# Nanobody variants against the ATP synthase epsilon chain

A phenylalanine on a β-strand is the most distinctive residue of this site on the ATP synthase epsilon chain from Planctomycetota. The surface around it, formed mostly by strands, mixes aliphatic side chains with charged ones. The structures and changes in binding described here come from calculation, not from measurement.

Target sequence: MAGLRCIVVTPERKVLEETADAVTVPLPDGELGIYPLHAPLIGRLGAGELRVRQGEKLRRFYVEGGFVEVLNDVVSVVTTRALTVRELAPDVLHQQLEQVIQTRAAGDEAIAERNAQAARLRAMLRIARRGE

Starting nanobody sequence: QVQLVESGGGLVQAGGSLRLSCAASGFTSKIKVIGWYRQAPGKQRELVAAISKDGKTVYADFVKGRFTISRGNAKNTVYLQMNSLSVEDTAVYYCATLGKDRGTSDFYLYWGQGTQVTVSS

Predicted complex (target, then binder):
């Protein structure tokens, strides 16, 4: 039995189309692990780390927004952004994070948005640091 | 190739409704998922709703039951019924799909040109 086929796209390009043993996608409130013979689903994609396991290799991407579809062992990730380690600039990300943390936000909605922005930047930094 | 055409945008008062349509044409036999996205000025493009080939749906949290995505009888048309609109829903709405070019095995993401939705107070 073949494993999964993982497809990752953004509006600008196809980021990945390869076989995989397992795919982990970020959800708004956690993560979802996808293995062969997974039931059909469509779900909202969170901002965070996409992991694609291919034998001993683990590929890691930052993804943000969009959806995931699982059907017939094809995992389709349609996202606003998908970044590899090379595409992450730690110095810029650190500066952006410091700026976001220092932003004063009033009200529940504004505080939640600032915290979400910070969480996205921290996720990007974790991926950038591990690819060192 | 796959082409997407949005329609149904316009100006509406807060509390009102609009129905957006997305028609897919060209090589459509391998379309997997059709979704609606929106982009307000100064913000990133964000998912609104998506519908799979087998009819399963997903909605963004901000929809809160106000919008419904559906397919028409022809599988190449998808609708977004938007009710109880507020000023925060003002954006350009885009239709997008994952599909194949003729004669290839590769999937690509196709976007429409967008339709403006403006909600006045």
């Amino acid at each position: 039995m073949a494993g999964l086929r993982c497809i990752v796209v953004t509006p600008e390009r196809k980021v990945l189309e390869e076989t995989a043993d397992a795919v982990t996608v970020p959800l708004p409130d956690g993560e979802l692990g996808i293995y062969p013979l997974h039931a059909p689903l469509i779900g909202r994609l969170g901002a965070g780390e996409l992991r694609v396991r291919q034998g001993e290799k683990l590929r890691r991407f930052y993804v943000e927004g969009g959806f995931v579809e699982v059907l017939n062992d094809v995992v389709s990730v349609v996202t606003t952004r998908a970044l590899t380690v090379r595409e992450l600039a730690p110095d810029v990300l650190h500066q952006q994070l410091e700026q976001v943390i220092q932003t004063r936000a009033a009200g529940d909605e504004a505080i939640a948005e600032r915290n979400a922005q910070a969480a996205r930047l921290r996720a990007m930094l974790r991926i950038a640091r591990r690819g060192e | 190739q796959v082409q997407l055409v949005e329609s149904g945008g316009g100006l509406v008062q807060a509390g009102g409704s609009l129905r957006l349509s997305c028609a897919a044409s060209g090589f459509t036999s391998k379309i997997k998922v059709i979704g609606w996205y929106r982009q307000a000025p100064g913000k990133q493009r964000e998912l609104v709703a998506a519908i799979s080939k087998d009819g399963k749906t997903v909605y963004a949290d901000f929809v809160k039951g106000r919008f419904t995505i559906s397919r028409g009888n022809a599988k190449n048309t998808v609708y977004l019924q938007m009710n109880s609109l507020s000023v925060e829903d003002t954006a350009v709405y885009y239709c997008a799909t994952l599909g194949k070019d003729r004669g290839t095995s590769d999937f690509y993401l196709y976007w429409g040109q967008g339709t403006q939705v403006t909600v006045s107070s």

In the starting model, nanobody residues Val33, Leu47 and Ala50 gather around target Phe67, and Val58 lies across target Ile42, Gly43 and Arg44. In CDR3, Leu98, Phe107 and Leu109 cover a patch formed by target Ile7, Val9 and Val78. Salt bridges join nanobody Lys32, Asp61 and Asp106 to target Glu69, Arg44 and Lys14, respectively.

All changes are in the nanobody. Each mutant is compared with its parent, the best design up to that point.

## L98Y + F107R

Predicted binding is far weaker with L98Y + F107R. In the parent, these CDR3 residues make hydrophobic contacts, Leu98 with target Val9 and Phe107 with target Ile7. The mutant cannot be placed reliably on the target. Tyrosine may be too bulky, or arginine may bring charge onto a nonpolar surface, but the effects cannot be separated. Neither change is kept.

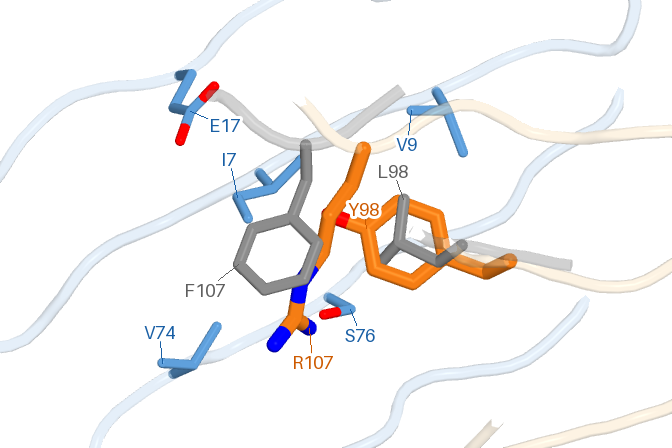
L98Y + F107R near target Ile7 and Val9, with old side chains in gray, new ones in orange and target residues in blue. In every panel, a dashed line is a polar contact in that particular model; the text counts only contacts that most of the models share.

## K32N

K32N leaves computed binding about the same. Lys32 in CDR1 forms a salt bridge with target Glu69, whereas Asn32 rests against target Leu71. Nanobody Val33 gains contact with target Ile42, while Lys56 loses contact with target Pro40. The salt bridge appears dispensable, or else the new packing offsets its loss. The parent is retained.

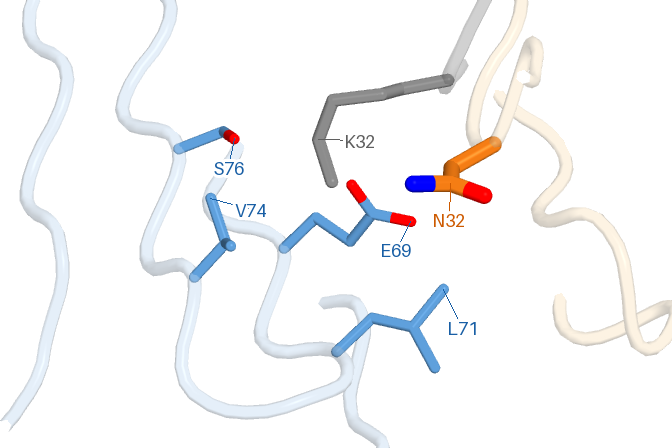
K32N with target Glu69, Leu71, Val74 and Ser76.

## Y108D

The calculation is indifferent to Y108D. Tyr108 in CDR3 has no persistent partner, and Asp108 only grazes target Lys14, probably too lightly for the opposite charges to matter. Nanobody Asp106 comes to lie against target Glu17, and Lys56 again leaves target Pro40. The starting design remains the parent.

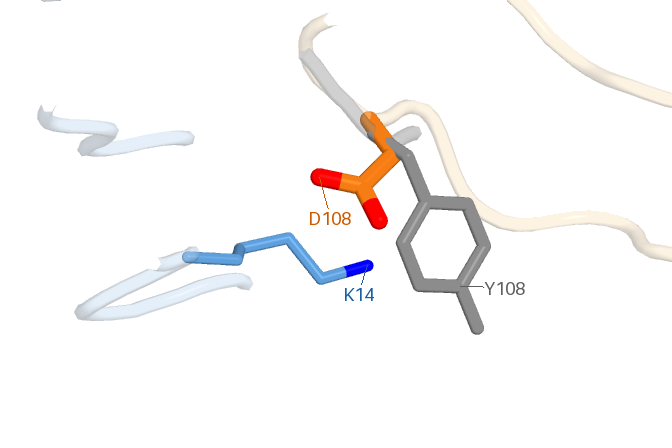
Y108D beside target Lys14.

## L98G + S105R

L98G + S105R is predicted to impair binding severely. In the parent's CDR3, Leu98 sits against target Val9, and Ser105 lightly brushes target Arg5 and Glu17. No dependable bound arrangement emerges for the mutant. Glycine removes a hydrophobic side chain and may loosen the loop, while arginine could be repelled by target Arg5. Both mutants that replace Leu98 fare badly, although each carries a second change. The pair is discarded.

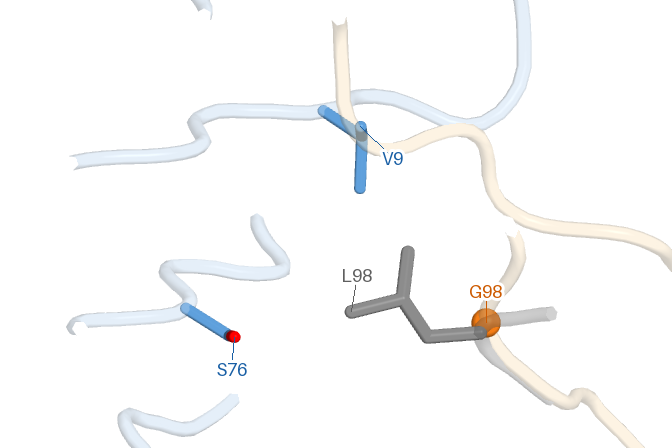
L98G near target Val9 and Ser76, with the mutant laid onto the parent's pose.

## K56G + Y59Q + Y108D

Computed binding goes up with K56G + Y59Q + Y108D. In CDR2, the contact of Lys56 with target Pro40 gives way to a faint one between Gly56 and target Ile42. Residue 59 stays at the fringe of target Arg44, and Asp108 just reaches target Lys14.

Elsewhere, nanobody Lys32 adds packing with target Glu69 and a hydrogen bond to target Ser76. Nanobody Val58 reaches target Phe67, while Leu98 loses contact with target Val9. Glycine may let CDR2 settle differently, but this mutant cannot assign the gain to one change. It becomes the parent.

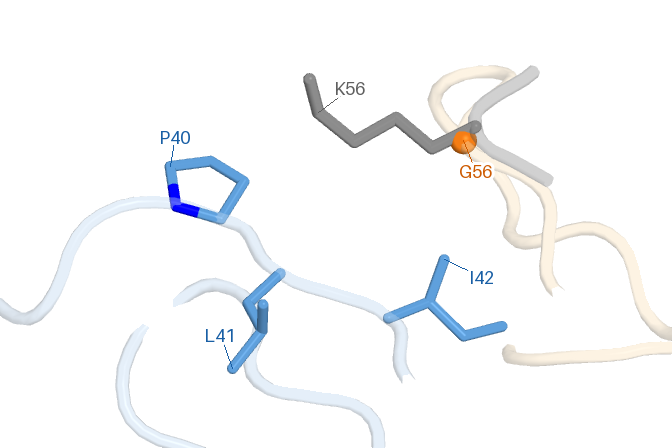
K56G with target Pro40, Leu41 and Ile42.

## G56W + T57V + S105Q

G56W + T57V + S105Q is heavily disfavored by the calculation. The original residues make only marginal contacts, Gly56 and Thr57 with target Ile42 and Ser105 with target Glu17. The mutant's position on the target is uncertain. A tryptophan in place of glycine could crowd the target or distort CDR2, though the other changes may also contribute. None is carried forward.

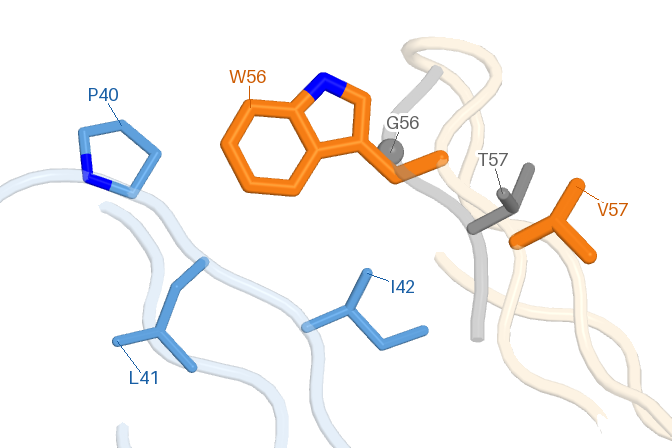
G56W + T57V near target Pro40, Leu41 and Ile42.

## Q59Y

Restoring tyrosine with Q59Y makes no appreciable difference to predicted binding. Either side chain only skims target Arg44. Gln59 therefore seems unnecessary for the gain from K56G + Y59Q + Y108D. Since Y108D alone is also neutral, K56G is the likeliest contributor, although it is not tested by itself. The parent keeps Gln59.

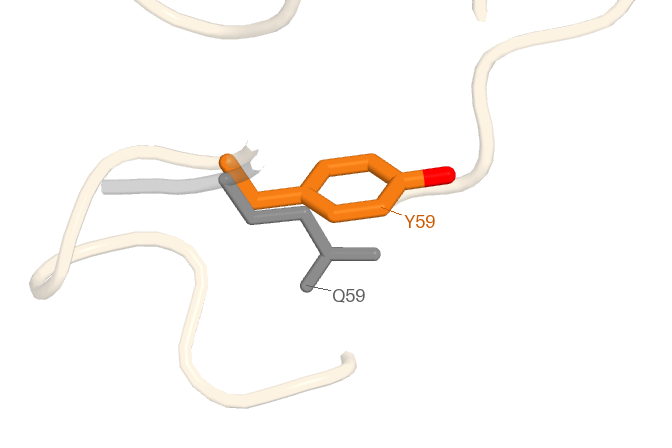
Q59Y, with no target residue close enough to be drawn.

## F107Y

With F107Y, computed binding holds steady. Both rings lie against target Ile7, and both residues make backbone hydrogen bonds to target Lys14 and Glu17. The shared ring and backbone apparently do the work, and the hydroxyl adds no evident interaction. Phe107 stays.

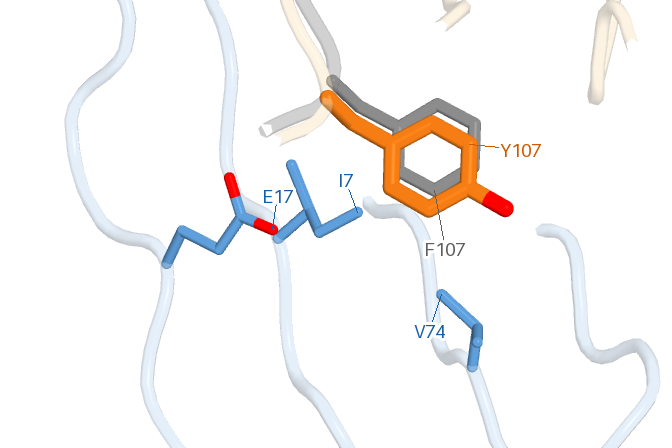
F107Y with target Ile7, Glu17 and Val74.

## D106Y

Predicted binding is weaker with D106Y. In the parent, Asp106 of CDR3 forms salt bridges with target Arg5 and Lys14 while lying against the like-charged target Glu17. Tyr106 keeps only the packing with Glu17. Losing the salt bridges seems to cost more than relieving the repulsion returns, and Asp106 is retained.

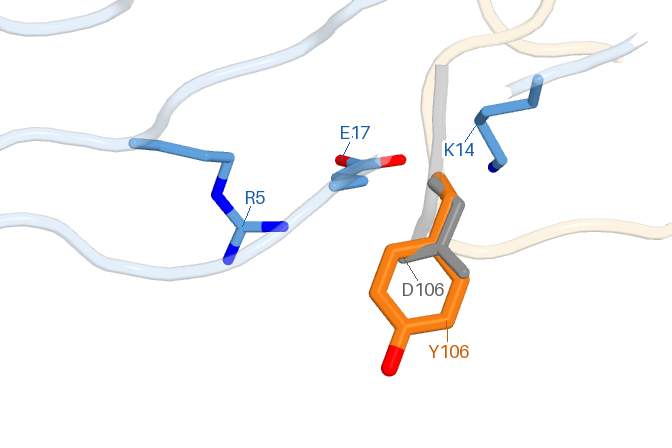
D106Y among target Arg5, Lys14 and Glu17.

## S52I

Computed binding goes down sharply with S52I. Ser52 in CDR2 sits against target Glu69, and the mutant yields no trustworthy complex. Because this change stands alone, the loss belongs to position 52. A branched, nonpolar side chain probably fits poorly into a tight space beside a carboxylate. The serine is kept.

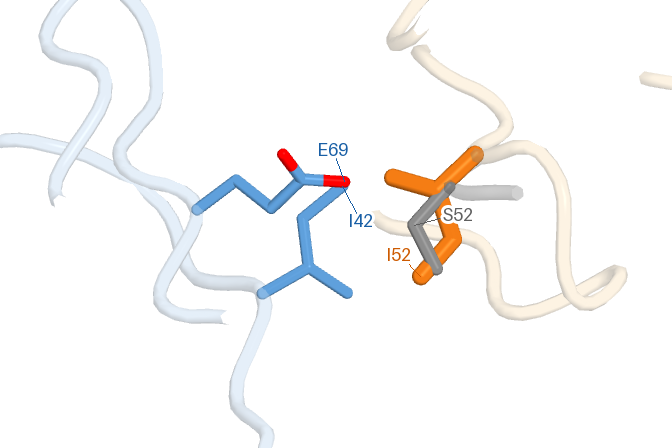
S52I with target Ile42 and Glu69.

## S52K + Q59Y

The calculation strongly disfavors S52K + Q59Y. In the parent, Ser52 meets target Glu69 and Gln59 grazes target Arg44, but the mutant's contacts cannot be read with confidence. Q59Y alone is neutral in this parent, which points to Lys52. Lysine could in principle pair with Glu69, yet it fares as badly as isoleucine, suggesting that size is the limit here. The parent is unchanged.

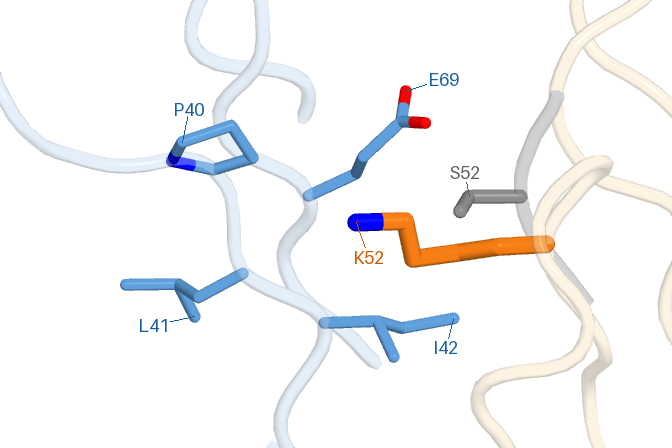
S52K near target Pro40, Leu41, Ile42 and Glu69.

## I34M

I34M is predicted to improve binding. Neither isoleucine nor methionine at this CDR1 position makes lasting contact with the target, so direct contacts do not explain the result. Elsewhere, nanobody Asp54 gains contact with target Leu71, and framework Trp111 forms a hydrogen bond to the backbone of target Pro11. This position usually faces a nanobody's core, so methionine may act by adjusting how the loops are supported. The mutant becomes the parent.

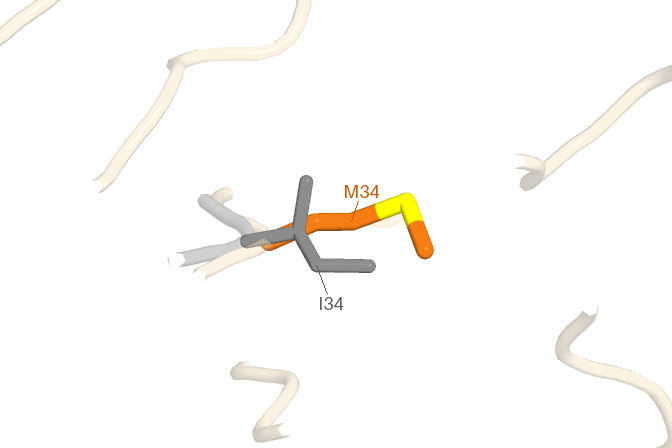
I34M, with no target residue near enough to appear.

## K32N + K100E

Predicted binding is stronger with K32N + K100E. In the parent, Lys32 lies against target Glu69 and Val74, with a salt bridge to the former and a hydrogen bond to the backbone of the latter. Asn32 replaces these with a hydrogen bond to Glu69. Residue 100 in CDR3 has no stable target contact as lysine or glutamate.

The surrounding packing also shifts. Nanobody Val33 and Ser52 now meet target Ile42, and Leu98 meets target Val78. Nanobody Ser52, Asp54 and Val58 lose their contacts with target Glu69, Leu71 and Phe67, respectively. K32N is neutral in the starting design, so the gain could reflect the charge reversal at position 100, the different parent or the combination. Both changes are carried forward.

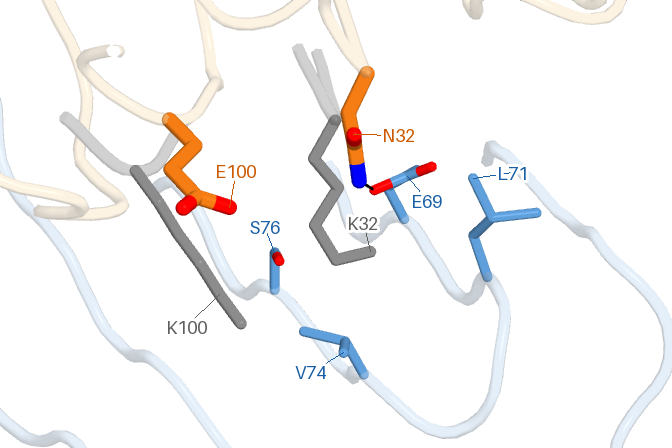
K32N + K100E, shown with target Glu69, Leu71, Val74 and Ser76.

## N32L + D108N

N32L + D108N is disfavored by the calculation. Leu32 cannot make the side-chain hydrogen bond of Asn32 to target Glu69, and it only brushes that residue and target Val74 and Ser76. Asp108 rests against target Lys14, whereas Asn108 hardly reaches it.

Nanobody Val33 and Ser52 leave target Ile42, and Lys53 leaves target Leu71. New contacts, including a backbone hydrogen bond between nanobody Ser105 and target Arg5, apparently do not compensate. The pair is not kept.

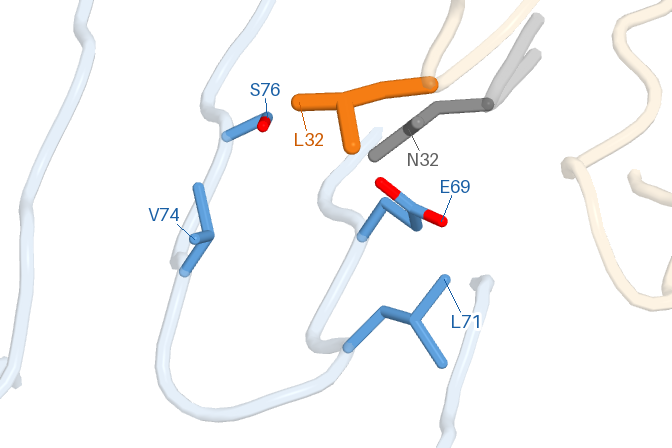
N32L with target Glu69, Leu71, Val74 and Ser76.

## D108N

On its own, D108N leaves predicted binding essentially unchanged. Asn108 lies against target Lys14 just as Asp108 does, so the negative charge appears unnecessary. This implicates N32L in the preceding loss, plausibly through the missing hydrogen bond to target Glu69. The parent keeps Asp108.

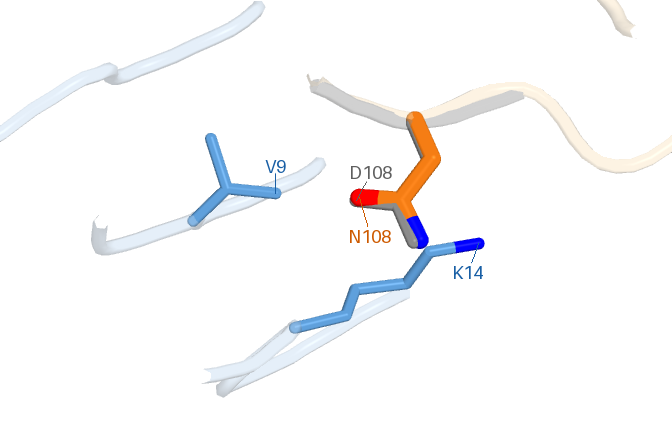
D108N near target Val9 and Lys14.

## K32N + I34M + K56G + Y59Q + K100E + Y108D

The best design of the series carries these six changes. Its predicted binding is far stronger than that of the starting nanobody, and its interface is modelled with confidence.

Final nanobody sequence: QVQLVESGGGLVQAGGSLRLSCAASGFTSKINVMGWYRQAPGKQRELVAAISKDGGTVQADFVKGRFTISRGNAKNTVYLQMNSLSVEDTAVYYCATLGEDRGTSDFDLYWGQGTQVTVSS

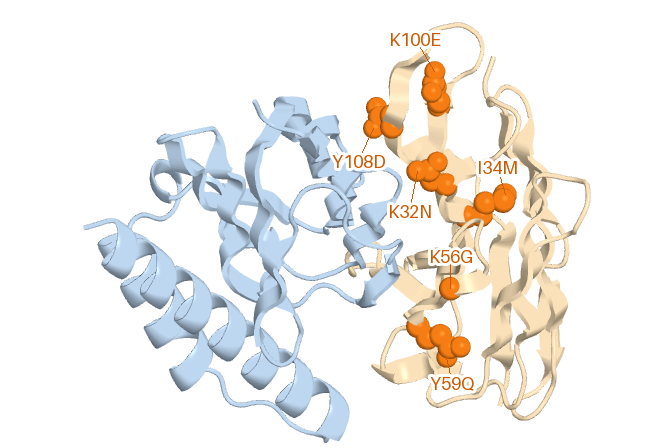
The whole final complex, with the target in pale blue, the nanobody in pale orange and side chains that differ from the start as orange spheres.

## What the target wants from a binder

The predictions favor hydrophobic cover over the target's strands. Nanobody Val33 and Leu47 meet target Phe67, and Val58 spans target Ile42 to Arg44. Nanobody Leu98 and Leu109 share target Val78, with Leu109 also reaching target Val9, while Trp111 rests on target Pro11. At position 107, either phenylalanine or tyrosine suits target Ile7.

Among polar contacts, the calculation favors aspartate over tyrosine at nanobody position 106, near target Lys14. Target Glu69 appears to prefer a polar partner at position 32, asparagine in the final design. Framework Asp61 and Lys43 form modelled salt bridges with target Arg44 and Glu109, although no mutant tests them. Methionine is favored at nanobody position 34 and glycine probably at 56, whereas positions 59 and 108 tolerate the alternatives tried.

The predictions argue against enlarging nanobody Ser52, removing the charge of Asp106 and, probably, placing leucine at position 32. Replacing Leu98, or introducing Arg107 or Trp56, also accompanies large predicted losses, though only in mutants that carry other changes.